A helical tyrosine, flanked by small side chains, lay at the centre of the site addressed on a bacterial HicB-like antitoxin domain-containing protein. Neighbouring strands and loops, rich in acidic residues, completed the surface presented to a 94-residue minibinder. All structures and outcomes were computed, so statements about binding describe the quality of a predicted interface and were not tested experimentally.

Target sequence: MRVATTHRYVVVLKPTVYEDEVGYTVNVPSLPGCISEGDTVEEALDNAKEAIEAYLLSLKDRGLPIPPSDEVVTSLEVALREE

Starting binder: QEELEKKKKRLKKKLERLLNFIRGFNEAVFGYVEPDDPEFDEFIDAAYKVTSKSFPDLFKGFSNFSKEEIKKLLKDLIVKGNIDAIVDYILKKQ

In the starting model, binder Phe25 and Val29 of helix 1 and Val50 of helix 2 surrounded that tyrosine, target Tyr55. Binder Phe21 and Phe55 lay against target Ile35, and basic residues of helix 1 paired with target carboxylates. Each design was made from, and compared with, the best design so far, termed the incumbent.

Mutating binder Ala46 to Pro decreased predicted affinity. The alanine, in helix 2, had only grazed target Ser58, and the mutant could not be placed reliably on the target. Proline lacks an amide hydrogen and probably disturbed the helix.

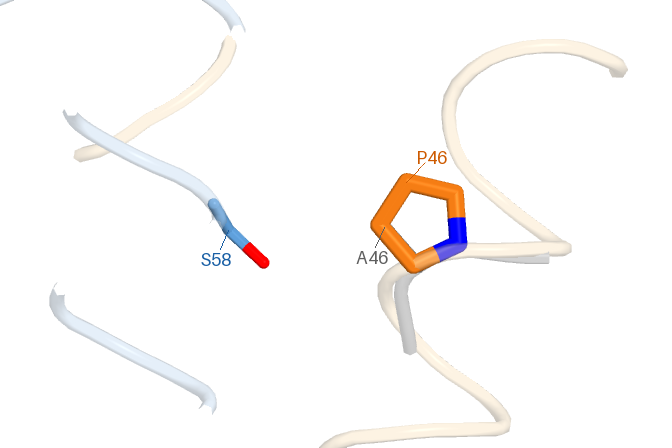
Binder Ala46 to Pro near target Ser58, with the old side chain in gray, the new one in orange and target residues in blue. Here and below, any dashes link polar atoms that lie close in one sampled model; a bond that most other predictions lack is treated as absent in the text.

Predicted affinity also decreased with binder Lys49 to Glu. This helix 2 lysine had made marginal contact with target Ala54, and no dependable complex emerged for the mutant. Added negative charge may have been unfavorable near an acidic target.

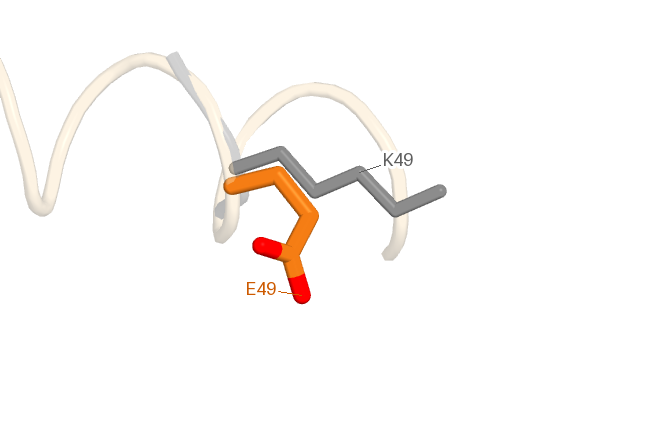
Binder Lys49 to Glu, with no target residue close enough to be drawn.

Combining binder Glu42 to Met with Phe55 to Lys lowered predicted affinity. Glu42 in helix 2 had formed a salt bridge with target Arg62, while the loop residue Phe55 had rested on target Ile35 and Glu37. The new binding mode was uncertain, and the loss could not be assigned to either mutation.

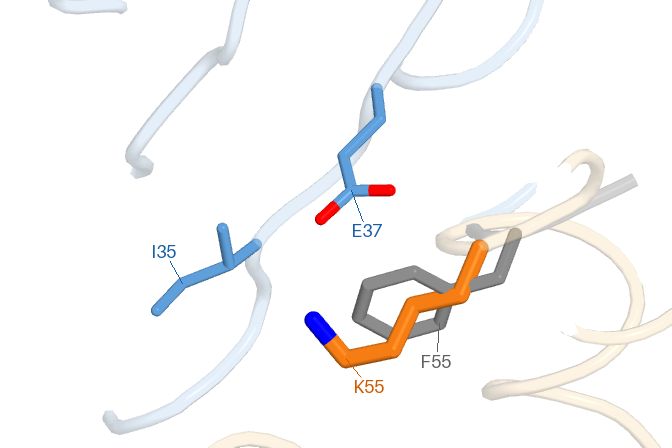
Binder Phe55 to Lys beside target Ile35 and Glu37.

Binder Phe25 to Val brought a decrease in predicted affinity. The phenyl ring had covered target Tyr55 and Ser58. Valine was probably too short to fill that space, although its contacts could not be modelled with confidence.

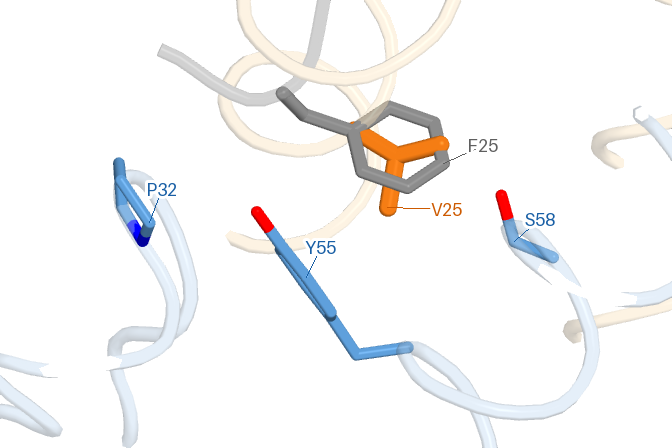
Binder Phe25 to Val with target Pro32, Tyr55 and Ser58.

With binder Glu42 to Trp, predicted affinity decreased. No reliable pose was obtained, but a neutral indole cannot reproduce the salt bridge to target Arg62. Both designs that removed this glutamate fared worse, consistent with a useful charge pair.

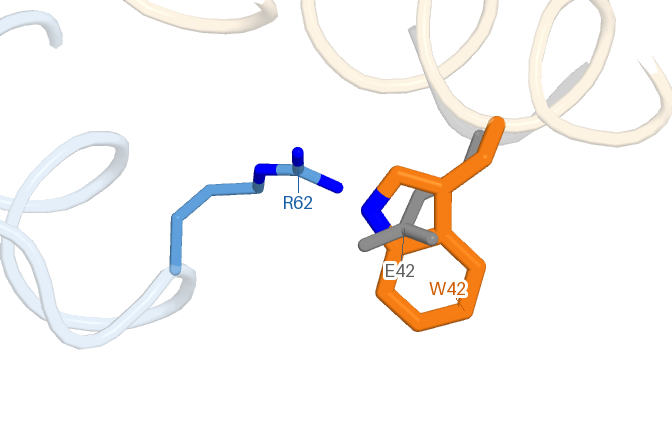
Binder Glu42 to Trp beside target Arg62.

Changing binder Phe55 to Tyr reduced predicted affinity. The added hydroxyl may have been hard to accommodate where the ring had met target Ile35 and Glu37, but the mutant complex was too uncertain to show this.

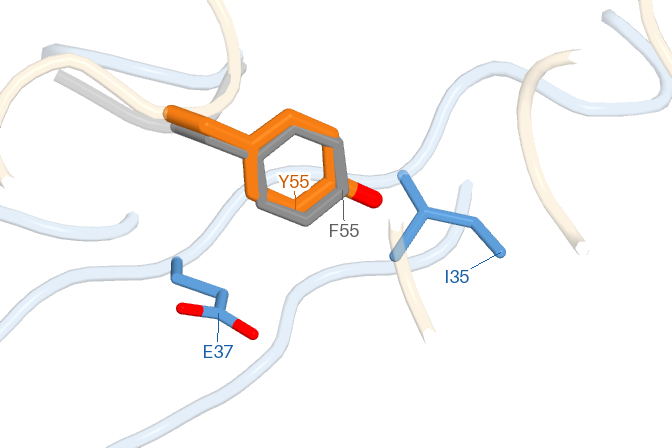
Binder Phe55 to Tyr with target Ile35 and Glu37.

Binder Ser54 to Ala increased predicted affinity, and this design became the incumbent. At the end of helix 2, the serine had hydrogen-bonded to the backbone of target Ile35. Alanine gave up that bond but kept the packing against target Ser36 and the backbone-to-backbone hydrogen bond with target Glu37. Burying the hydroxyl may have cost more than its bond repaid.

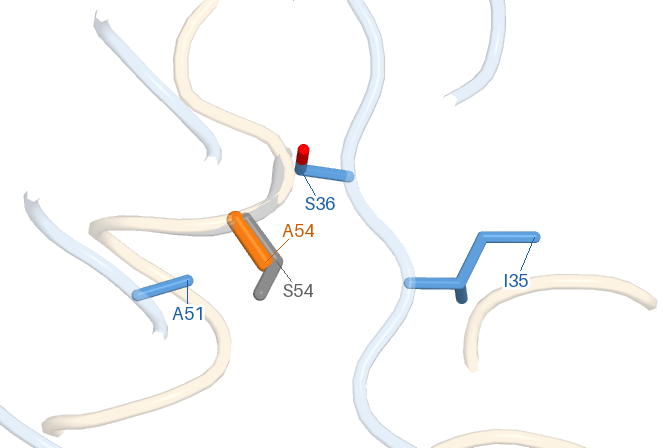
Binder Ser54 to Ala among target Ile35, Ser36 and Ala51.

Binder Lys49 to Ile produced a large increase in predicted affinity and was carried forward. The lysine had no persistent target contact in the incumbent, isoleucine only brushed target Ala54, and binder Arg10 lost its salt bridge to target Glu21. The contacts therefore did not explain the gain.

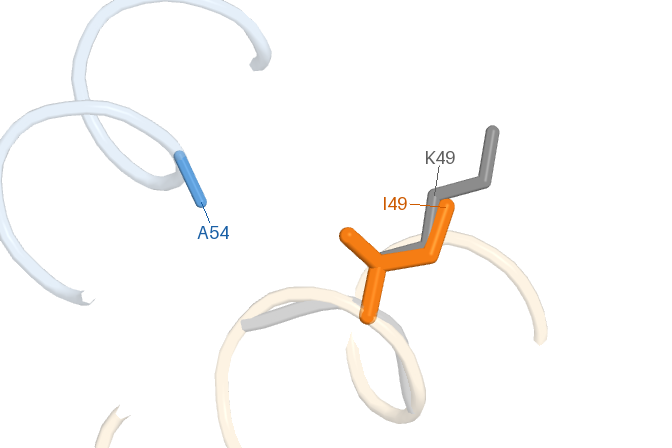
Binder Lys49 to Ile near target Ala54.

When binder Asn20 to Glu and Asp57 to Asn were introduced together, predicted affinity increased, and both were retained. Position 20, in helix 1, remained in slight contact with target Gly33. In helix 3, Asp57 had sat near the like charges of target Asp39 and Glu43, whereas asparagine hydrogen-bonded to Glu43. Binder Lys6 also gained a salt bridge to target Asp20, and binder Arg10 packed against target Glu19 and bonded to its backbone. Relief of repulsion was a plausible cause, but neither mutation was tested alone.

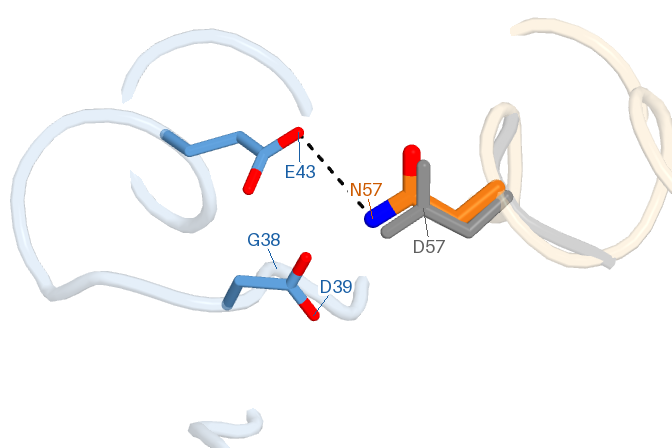
Binder Asp57 to Asn with target Gly38, Asp39 and Glu43.

Pairing binder Phe21 to Met with Val50 to Ile left predicted affinity essentially unchanged, so the incumbent was kept. Phe21 had spanned target Gly33, Cys34, Ile35 and Tyr55, of which methionine reached only Ile35. Isoleucine added target Ala51 to the valine's contacts with target Ala54 and Tyr55, while binder Lys53 lost its contact with Ala51.

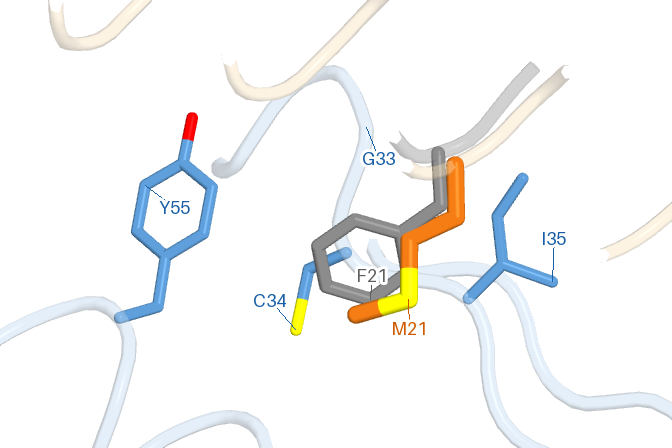
Binder Phe21 to Met with target Gly33, Cys34, Ile35 and Tyr55.

Mutation of binder Val29 to Arg sharply decreased predicted affinity. Valine had nestled against target Tyr55, Ser58 and Leu59, with its backbone bonded to target Arg62. Arginine hydrogen-bonded to Ser58 and reached target Leu64, but it left the tyrosine and brought positive charge close to Arg62. These costs apparently outweighed the new contacts.

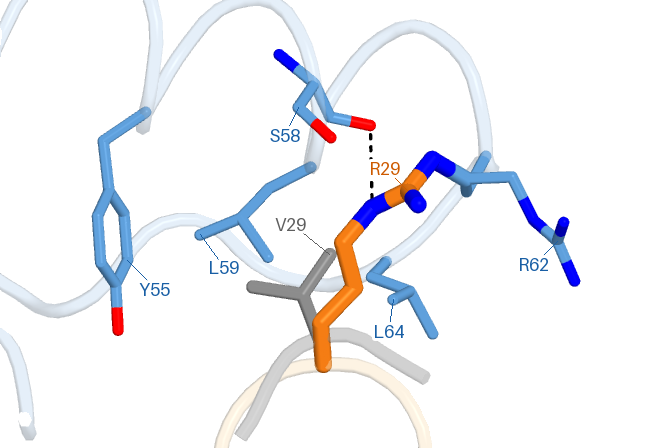
Binder Val29 to Arg among target Tyr55, Ser58, Leu59, Arg62 and Leu64.

Binder Val50 to Ile, made alone, caused a large decrease in predicted affinity. The residue still touched target Ala54 and Tyr55, but binder Phe21, Ala28 and Lys53 lost contact with target Tyr55, Pro32 and Ala51, respectively. The extra carbon seemed to displace neighbouring packing, an effect that the flexible Met21 may have offset in the earlier pair.

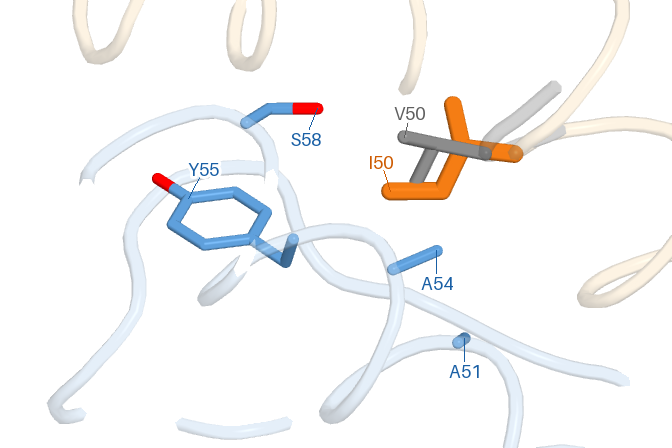
Binder Val50 to Ile with target Ala51, Ala54, Tyr55 and Ser58.

After binder Lys53 to Phe, predicted affinity fell steeply. This helix 2 lysine had lain along target Glu50 and Ala51, whereas the ring contacted target Glu50 and Ala54. A flexible, positive side chain probably suited the glutamate better, even though their initial salt bridge was not seen in the incumbent.

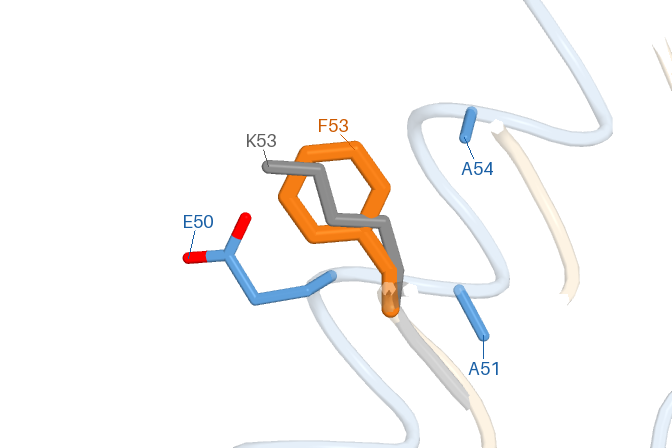
Binder Lys53 to Phe beside target Glu50, Ala51 and Ala54.

The design carrying binder Asn57 to Tyr showed greatly decreased predicted affinity. Tyrosine exchanged the hydrogen bond to target Glu43 for a bond and packing with target Asp39, and binder Phe21 lost contact with target Tyr55. Accommodating the ring may have shifted the central interface.

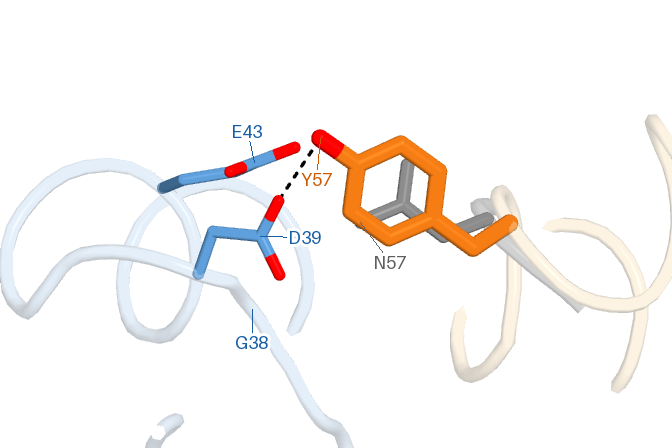
Binder Asn57 to Tyr near target Gly38, Asp39 and Glu43.

Binder Ala54 to Leu strongly decreased predicted affinity. Alanine had fitted against target Ser36 with its backbone bonded to target Glu37, while the leucine design gave no trustworthy pose. So close an approach between backbones probably left no room for a large side chain.

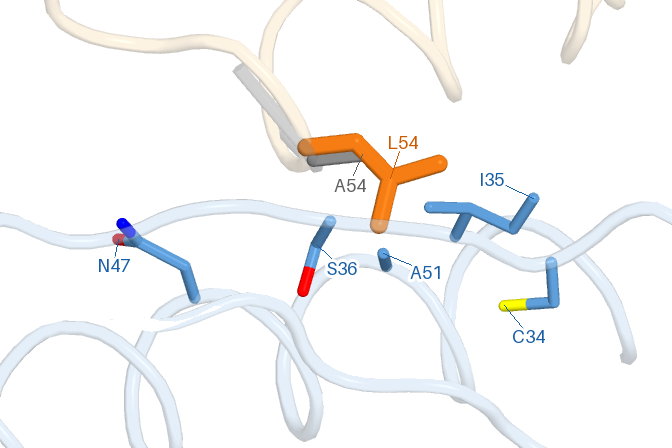
Binder Ala54 to Leu among target Cys34, Ile35, Ser36, Asn47 and Ala51.

For binder Ala28 to Asn, in helix 1, predicted affinity decreased. Both residues touched target Pro32, but binder Phe21 and Val50 lost their contacts with target Tyr55, as did binder Lys53 with target Ala51. The larger, polar amide may have held the surfaces apart.

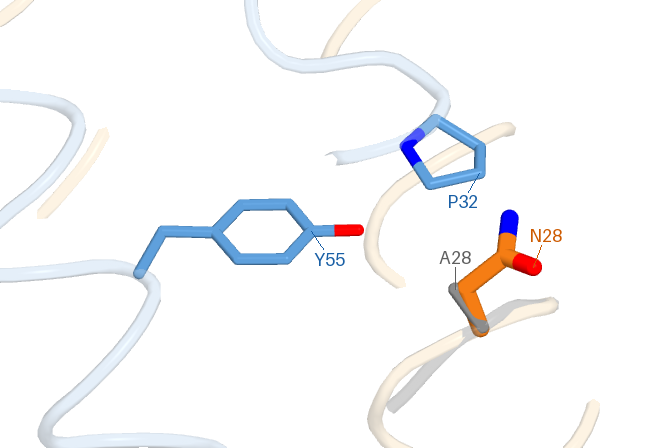
Binder Ala28 to Asn with target Pro32 and Tyr55.

Changing binder Val50 to Phe led to a large drop in predicted affinity. The ring additionally reached target Cys34 and Ala51, yet binder Phe21 again lost target Tyr55. As with isoleucine alone, added bulk appeared to disrupt the existing fit.

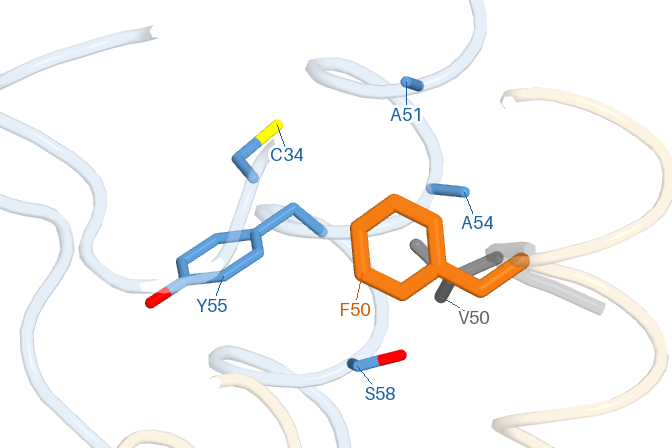
Binder Val50 to Phe among target Cys34, Ala51, Ala54, Tyr55 and Ser58.

Binder Leu74 to Met together with Ile83 to Val made no appreciable difference to predicted affinity, and neither was kept. These positions, in helices 4 and 5, made no lasting contact with the target before or after mutation.

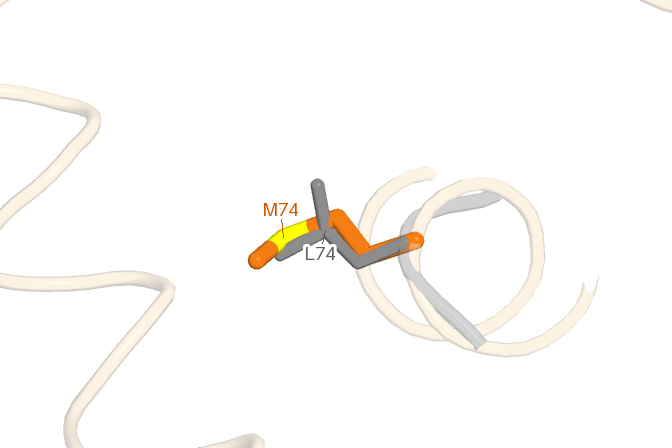
Binder Leu74 to Met, with no target residue near enough to be shown.

The best design overall carried Asn20 to Glu, Lys49 to Ile, Ser54 to Ala and Asp57 to Asn. Its interface was modelled confidently, and its predicted affinity was far above that of the starting binder.

Final binder: QEELEKKKKRLKKKLERLLEFIRGFNEAVFGYVEPDDPEFDEFIDAAYIVTSKAFPNLFKGFSNFSKEEIKKLLKDLIVKGNIDAIVDYILKKQ

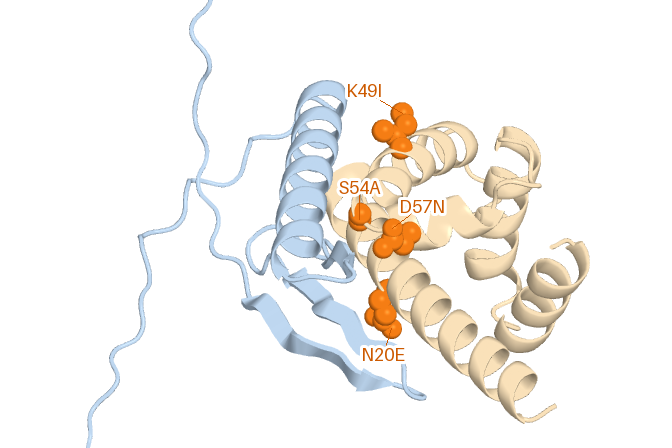
The final complex, with the target in pale blue, the binder in pale orange and side chains that differ from the start as orange spheres.

Taken together, the predictions favored a closely fitted nonpolar core over target Tyr55, Ile35 and Pro32, built from phenylalanines at binder positions 21, 25 and 55, valines at 29 and 50, and alanines at 28 and 54. Isoleucine was preferred at binder position 49, for reasons the contacts left open. Around the core, the favored design placed binder Glu42 against target Arg62, binder Lys53 beside target Glu50, and the basic face of helix 1 against the target's acidic loop and strands. It also set neutral Asn57 by target Glu43, a change supported only jointly with binder Glu20. The predictions argued against proline within helix 2, negative charge at binder position 49, arginine at 29, a shortened side chain at 25, a ring hydroxyl at 55, and aromatic residues at 42, 53 or 57. Enlarging binder position 28, 50 or 54 on its own was likewise disfavored, even where the new side chain touched more of the target.